# Binding a charged and hydrophobic face of a DUF2200 protein

A surface that mixes charge with exposed hydrocarbon asks a binder to cover nonpolar side chains without stranding the charges beside them. This site, on a DUF2200 domain-containing protein from Atopobiaceae, posed that problem to an 85-residue helical minibinder. All structures and binding outcomes here were computed, not measured.

Target sequence: MDGPAKRYVDLLAAKVERKGRSREELASVVQWFLGYAPEELCDERLEAVSFADWLDNAPAYNPAAALVSGKVCGIDVAAVEDPTMHRVRVLDKLVDELAKGRPLEKILRQG

Starting binder: PTKELIEELKFKIYFLLYQFLGTEKAREIFRRLEKLEENVENLEELLEVYLELVKEFGGEDELYELIKAMKKLFENFLEDFEDDQ

Predicted structure:
Amino acid sequence: MDGPAKRYVDLLAAKVERKGRSREELASVVQWFLGYAPEELCDERLEAVSFADWLDNAPAYNPAAALVSGKVCGIDVAAVEDPTMHRVRVLDKLVDELAKGRPLEKILRQG
Amino acid sequence: PTKELIEELKFKIYFLLYQFLGTEKAREIFRRLEKLEENVENLEELLEVYLELVKEFGGEDELYELIKAMKKLFENFLEDFEDDQ
């Protein structure tokens, strides 16, 4: 949480790429969820902010994220009480869905 | 590929620790783990190190749910590791 956002975002990108998805698809998820444009995911921007602040200072947090449900790593996403941790778990869930081949239009919930 | 998967597991564990124990305890456990990670050769040894550190910092009720979640996390990680072979 205290390290640069780049550190975890790069791991998420590597995860989806291992499963045949693209960093551009990850950028689409991030844009839908938090409102960051793809060009804001550059190394300069991601190194300048902690992962916690990157999540909490989202330029356009999507309230449709409340539709994201189910479990990731044994944790029920809907049961997470801490607002910052909820954003972590929603992001993890969306990335897990990308890695498992779910179509992007299904991942990006319509709210 | 193993190094990236282990790093991913470390972040997921850190998120669990943060969620259940709060920032200060999570940072302390993660810092100790980074020092120990250099010498850890298998995931079962890694899990035992995490559980010992969690028992040191937690109360029994919070500890039970945290240990349960950590065991599930390691089970899921092993499944992903096998699927990537």
């Amino acid at each position: 949480m205290d390290g640069p956002a780049k550190r975890y975002v790069d791991l998420l990108a590597a995860k989806v790429e291992r499963k045949g998805r693209s960093r551009e698809e990850l950028a689409s998820v991030v844009q839908w969820f938090l409102g960051y444009a793809p060009e804001e995911l550059c190394d300069e921007r991601l190194e300048a902010v902690s992962f916690a602040d990157w999540l909490d200072n989202a330029p356009a947090y999507n309230p449709a994220a409340a539709l994201v449900s189910g479990k990731v790593c044994g944790i029920d996403v809907a049961a997470v009480e801490d607002p910052t941790m909820h954003r972590v778990r929603v992001l993890d869930k969306l990335v897990d869905e990308l890695a498992k081949g779910r179509p992007l239009e299904k991942i990006l919930r319509q709210g | 590929p193993t190094k990236e998967l282990i790093e991913e597991l470390k972040f997921k564990i850190y998120f669990l620790l943060y969620q259940f124990l709060g920032t200060e305890k999570a940072r302390e456990i993660f810092r100790r783990l980074e020092k120990l990670e250099e010498n850890v050769e298998n995931l079962e040894e890694l899990l035992e190190v995490y559980l010992e550190l969690v028992k040191e910092f937690g109360g029994e009720d919070e500890l039970y749910e945290l240990i349960k979640a950590m065991k599930k996390l390691f089970e899921n990680f092993l499944e992903d590791f096998e699927d990537d072979q």

The binder's first helix ran from the target's basic R7, K15 and R18 to a hydrophobic patch formed by Y8, F51, M85 and V88. Each variant was built on the reference, the best design up to that point.

## The central face of helix 1

The first variant changed K to R at position 12 and V to K at position 40. Binder K12 had packed on target C73 and paired with D92, close to the like charge of K15; binder V40 had no steady contact. The predicted effect on binding was favorable, and this became the reference.

Binder R12 stayed on C73 and near K15 but lost the salt bridge, while K40 made no contact. Binder Y14 gained a backbone hydrogen bond to target M1, Y18 packed on M1, and F30 met target R7, though binder L73 left C73. These gains may have outweighed the losses, but neither change was tested alone.

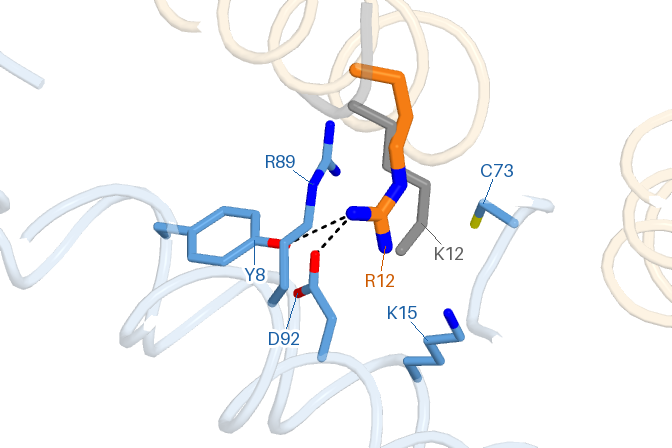
K to R at binder position 12 with target Y8, K15, C73, R89 and D92; close-ups show old side chains in gray, new ones in orange and target residues in blue. These views use one predicted model apiece and draw its polar contacts as dashes; the description keeps to bonds found in a majority of the models.

Next came F to M at position 11, M to L at 70 and L to A at 73. Only F11 had a steady contact, lying against target R7, Y8 and L11. Predicted recognition of the target was poorer than in the reference. Methionine kept Y8 and L11 but lost R7, suggesting that a flat ring covered this spot better than a flexible chain.

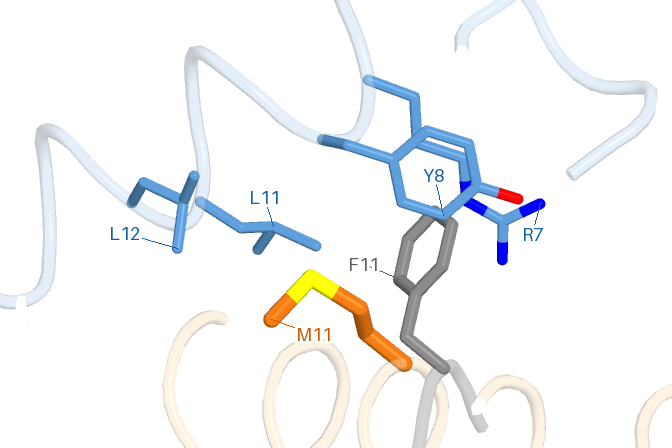
F to M at binder position 11, with target R7, Y8, L11 and L12.

Another variant changed E to Y at position 7, K to S at 10 and F to Y at 15. Binder E7 had paired with target R7 and touched L11, K10 had sat near R7, and F15 had packed on target M1, Y8, F51, M85 and V88. The reference was predicted to remain the better binder by far. No reliable pose emerged. Removing an acid and pushing a hydroxyl into a hydrophobic patch could both have been costly.

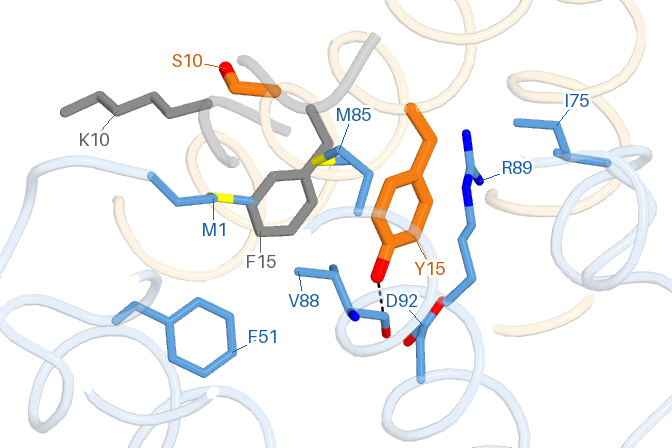
F to Y at binder position 15 and K to S at 10, with target M1, F51, I75, M85, V88, R89 and D92.

## The charged rim and helix 2

E to D at position 8 was paired with E to R at 34. Binder E8 had touched target L11 and formed a salt bridge with K15, while E34 had paired with target R7. The computed effect on binding was strongly unfavorable, and the binder could not be placed with confidence. Reversing the charge beside R7 was a plausible cause, though the shorter acid may have contributed.

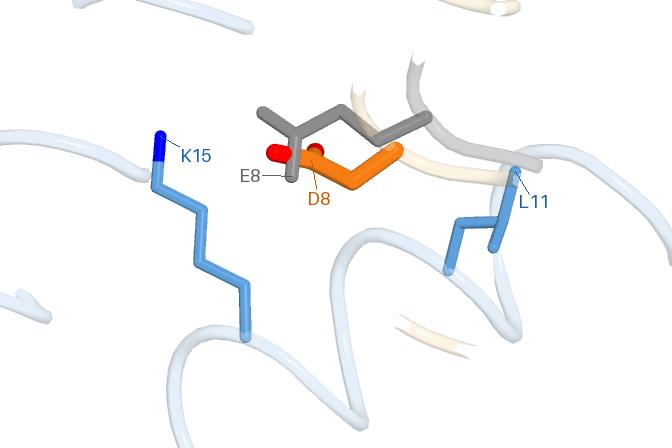
E to D at binder position 8, with target L11 and K15.

The following variant changed T to R at position 23, L to A at 73 and D to E at 83. None of these had a steady target contact. Modelled recognition was greatly improved over the reference, and all three changes were carried forward.

Binder R23 formed a salt bridge with target D2, while A73 and E83 made no contact. The pose shifted, bringing binder D61 onto target C73 and breaking the hydrogen bond from binder Y14 to target M1. The new charge pair was the most direct explanation, although its share could not be separated from the other changes.

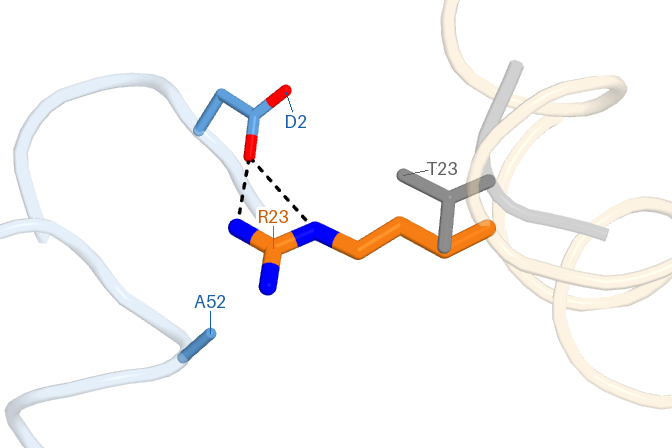
T to R at binder position 23, with target D2 and A52.

L to I at position 5, Y to V at 14 and F to M at 30 were then combined. Binder L5 had no steady contact, Y14 only grazed target D2, and F30 grazed target R7. The reference was expected to bind much better, and the variant had no dependable pose. Such light contacts did not explain the loss; the rings may have supported the binder's fold, and branched isoleucine and valine tend to suit helices less well.

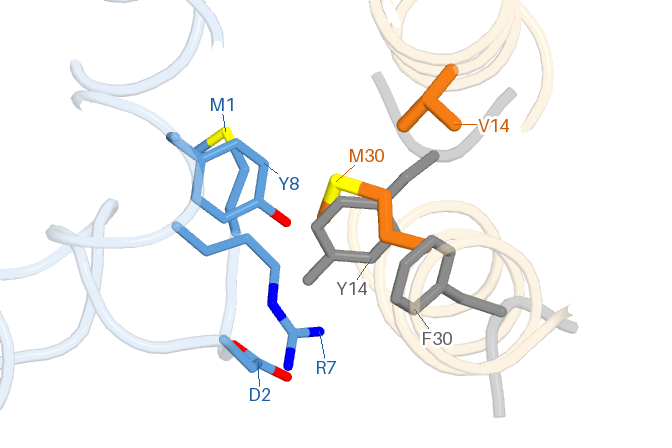
F to M at binder position 30 and Y to V at 14, with target M1, D2, R7 and Y8.

F to M at position 30 was also tried with A to V at 69, replacing the ring that brushed target R7 and an alanine away from the interface. The predicted effect was severely unfavorable, with no convincing complex. Disturbed packing within the binder was possible, but the contacts gave little guidance.

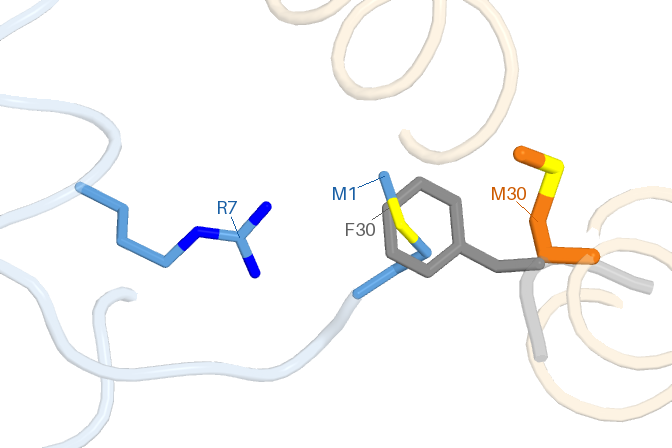
F to M at binder position 30, with target M1 and R7.

## The ends of helix 1

One variant changed E to Q at position 4, L to I at 16 and Q to H at 19. Binder E4 had paired with target R18, and L16 had lightly touched I75 and R89. Binder Q19 had packed on target V80 and M85 and hydrogen-bonded to R89. Predicted recognition was far poorer than in the reference, and the pose was uncertain. Neutralizing the acid and replacing a flexible amide with a ring may have loosened both ends of the helix.

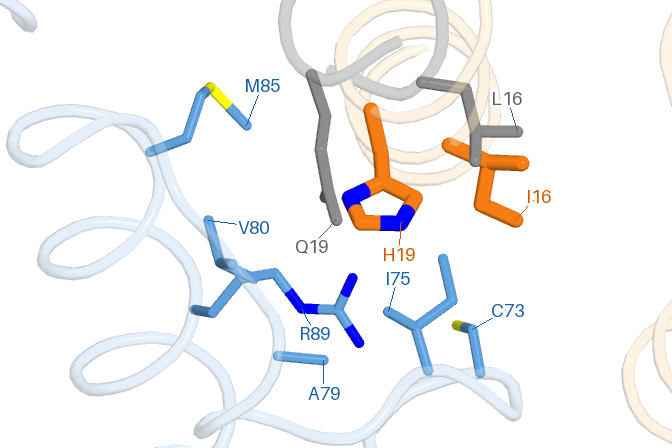
Q to H at binder position 19 and L to I at 16, with target C73, I75, A79, V80, M85 and R89.

E to D at position 8 returned, with L to Y at 16 and F to M at 20. Binder E8 had paired with target K15, L16 had skimmed I75 and R89, and F20 had no steady contact. The model put the reference far ahead as a binder.

Binder D8 kept the salt bridge, but Y16 and M20 made no contact. Binder Y14 gained target F51, while Q19 lost V80 and D61 lost C73. Poorer seating against the target's loops therefore seemed a likelier cause than broken charge pairing.

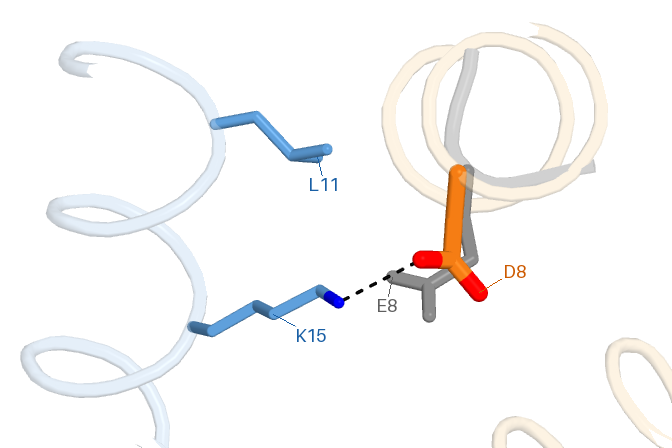
E to D at binder position 8, with target L11 and K15.

## The aromatic contacts

F to M at position 11 was combined with F to M at 30. Binder F11 had rested on target R7 and Y8, with F30 just reaching R7. The computed effect on binding was unfavorable.

Binder M11 touched target Y8 and L11, and neither methionine held R7. The pose shifted, with binder L5 and E8 gaining target R18 and E8 packing on K15. Meanwhile binder R12 lost target C73, Q19 lost V80, and E34 lost its salt bridge to R7. The rings had probably helped set the binder's position.

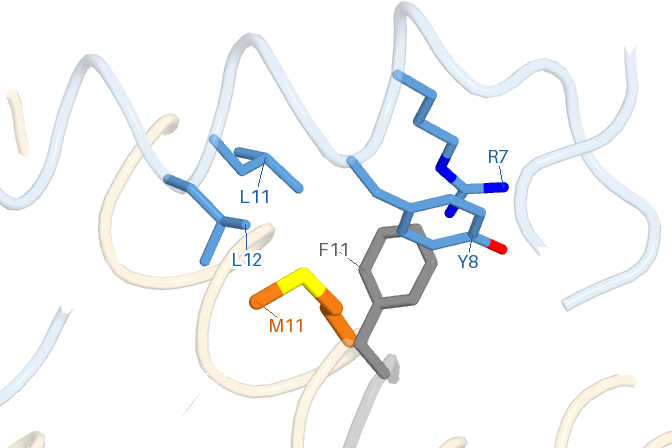
F to M at binder position 11, with target R7, Y8, L11 and L12.

The next variant changed F to L at position 15, Q to H at 19 and F to L at 20. Binder F15 had covered target Y8, F51, M85 and V88, Q19 had engaged V80, M85 and R89, and F20 had no steady contact. Recognition was predicted to fall far below that of the reference, and no trustworthy pose was found. Leucine may have underfilled the hydrophobic patch, though histidine at 19 was again a suspect.

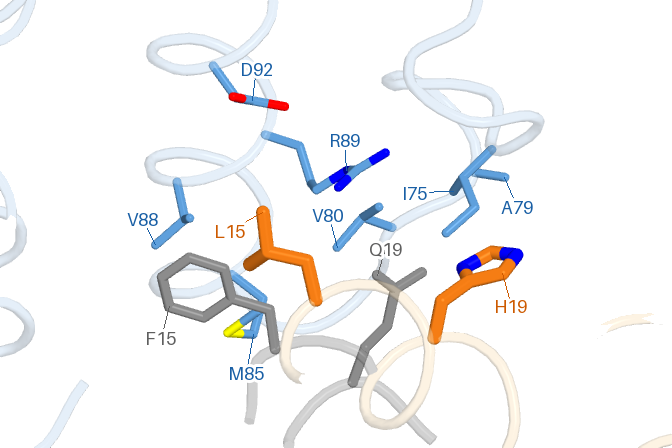
F to L at binder position 15 and Q to H at 19, with target I75, A79, V80, M85, V88, R89 and D92.

F to V at position 11, F to T at 15 and E to Q at 62 came together. The rings had covered target R7, Y8 and the hydrophobic patch, while E62 had no steady contact. The reference was expected to be much the stronger binder.

In a shifted pose, binder V11 touched target Y8 and L11, and T15 traded the patch for hydrogen bonds to R89. Binder L5 and E8 gained target R18, but R12 approached the like charge of R89, and the contacts with target V80 from Q19, R7 from E34 and C73 from D61 disappeared. The new polar bonds apparently could not replace aromatic packing.

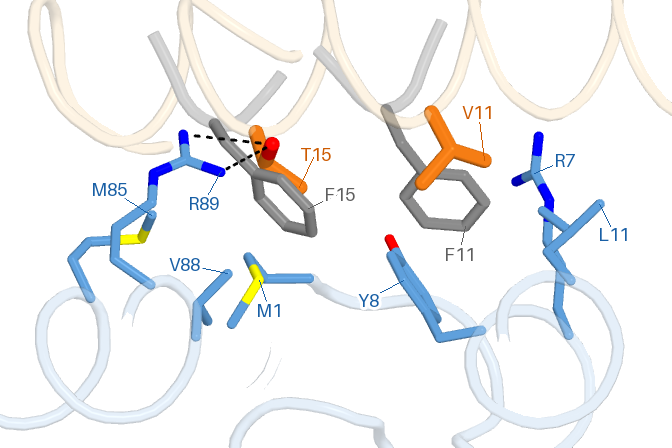
F to T at binder position 15 and F to V at 11, with target M1, R7, Y8, L11, M85, V88 and R89.

L to I at position 5, which had no steady contact, accompanied F to M at 11, the ring on target R7 and Y8. The predicted effect was strongly unfavorable, leaving no reliable pose. Other variants with M11 had kept a pose and lost less, so isoleucine may have added to the damage.

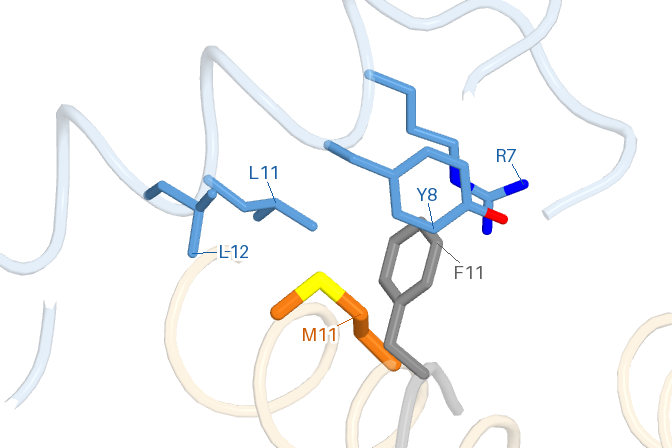
F to M at binder position 11, with target R7, Y8, L11 and L12.

F to M at position 30 was paired with K to E at 35. Binder F30 had lightly met target R7, and K35 had no steady contact. Modelled recognition was much poorer than in the reference, with the binder's placement unresolved. The contacts did not account for this, although every variant carrying M30 had fallen short.

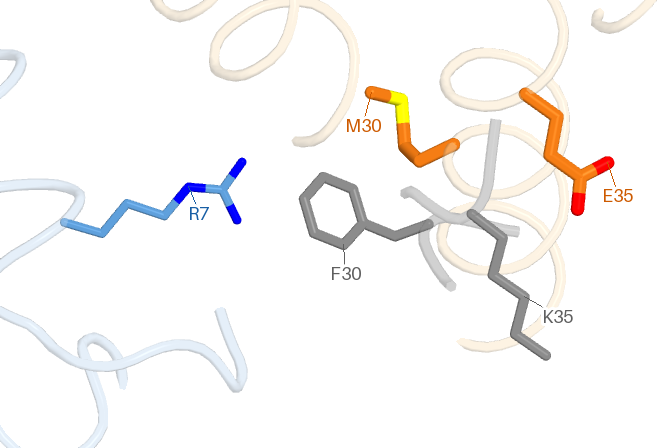
F to M at binder position 30 and K to E at 35, with target R7.

## The contacts around target K15

E to L at position 8 and R to M at 12 replaced the partner of target K15 and the side chain resting on target C73. The reference was predicted to outperform this variant by a wide margin. No credible pose formed, perhaps because hydrophobic side chains left K15 without a counter-charge.

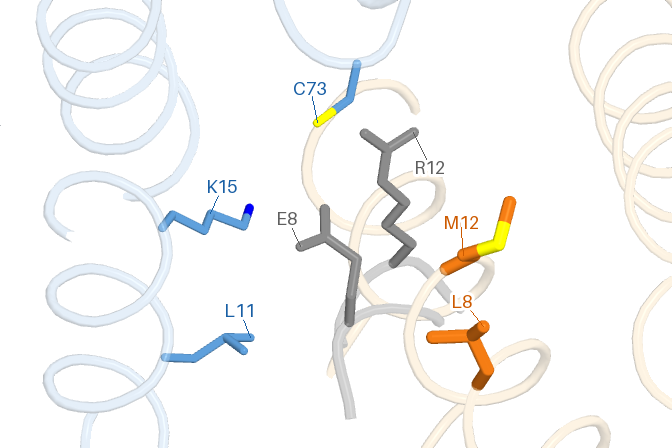
E to L at binder position 8 and R to M at 12, laid onto the earlier design's pose, with target L11, K15 and C73.

A further variant changed E to T at position 7, E to D at 8 and F to L at 15. The acids had paired with target R7 and K15, and the ring had covered the hydrophobic patch. The computed effect on binding was heavily unfavorable, again without a dependable pose. Losing a charge pair and shrinking the ring were both plausible causes.

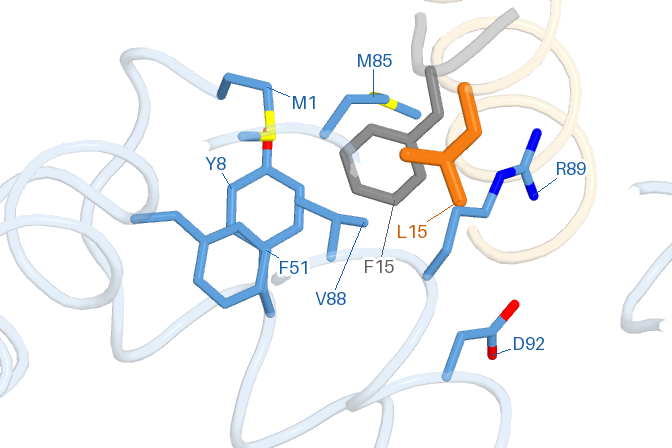
F to L at binder position 15, with target M1, Y8, F51, M85, V88, R89 and D92.

## The interface as a whole

The best design was the fifth variant, carrying K to R at position 12, T to R at 23, V to K at 40, L to A at 73 and D to E at 83. It had a confidently modelled interface and was predicted to bind far better than the start.

Final binder: PTKELIEELKFRIYFLLYQFLGREKAREIFRRLEKLEENKENLEELLEVYLELVKEFGGEDELYELIKAMKKAFENFLEDFEEDQ

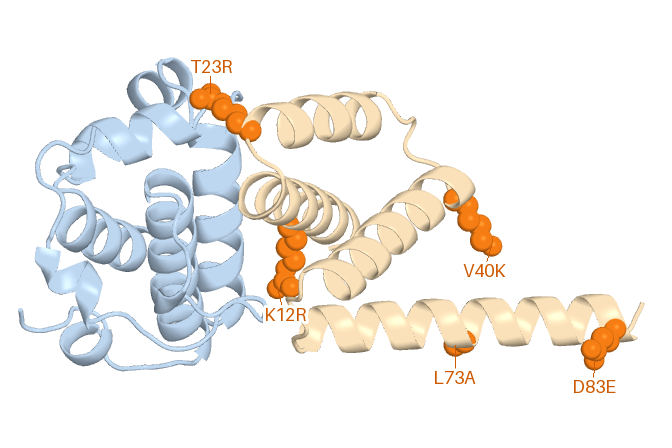
The final complex, with the target in pale blue, the binder in pale orange and side chains that differ from the start as orange spheres.

The predictions favored an aromatic center, with binder F11 on target R7 and Y8, and F15 on Y8, F51, M85 and V88. Beside these, binder Y18 covered target M85, Q19 offered an amide to R89, and R12 and D61 rested on C73. Around the rim they favored complementary charge: glutamates at binder positions 7 and 34 for target R7, at 8 for K15 and at 4 for R18, with arginines at 23 and 27 for D2.

Because changes always came in groups, the evidence for any single position remained indirect. The predictions nonetheless argued against shrinking the central rings, adding a hydroxyl at binder position 15, or removing or reversing the rim's acids. They also favored leaving binder L5, L16 and F30 in place, however little these touched the target.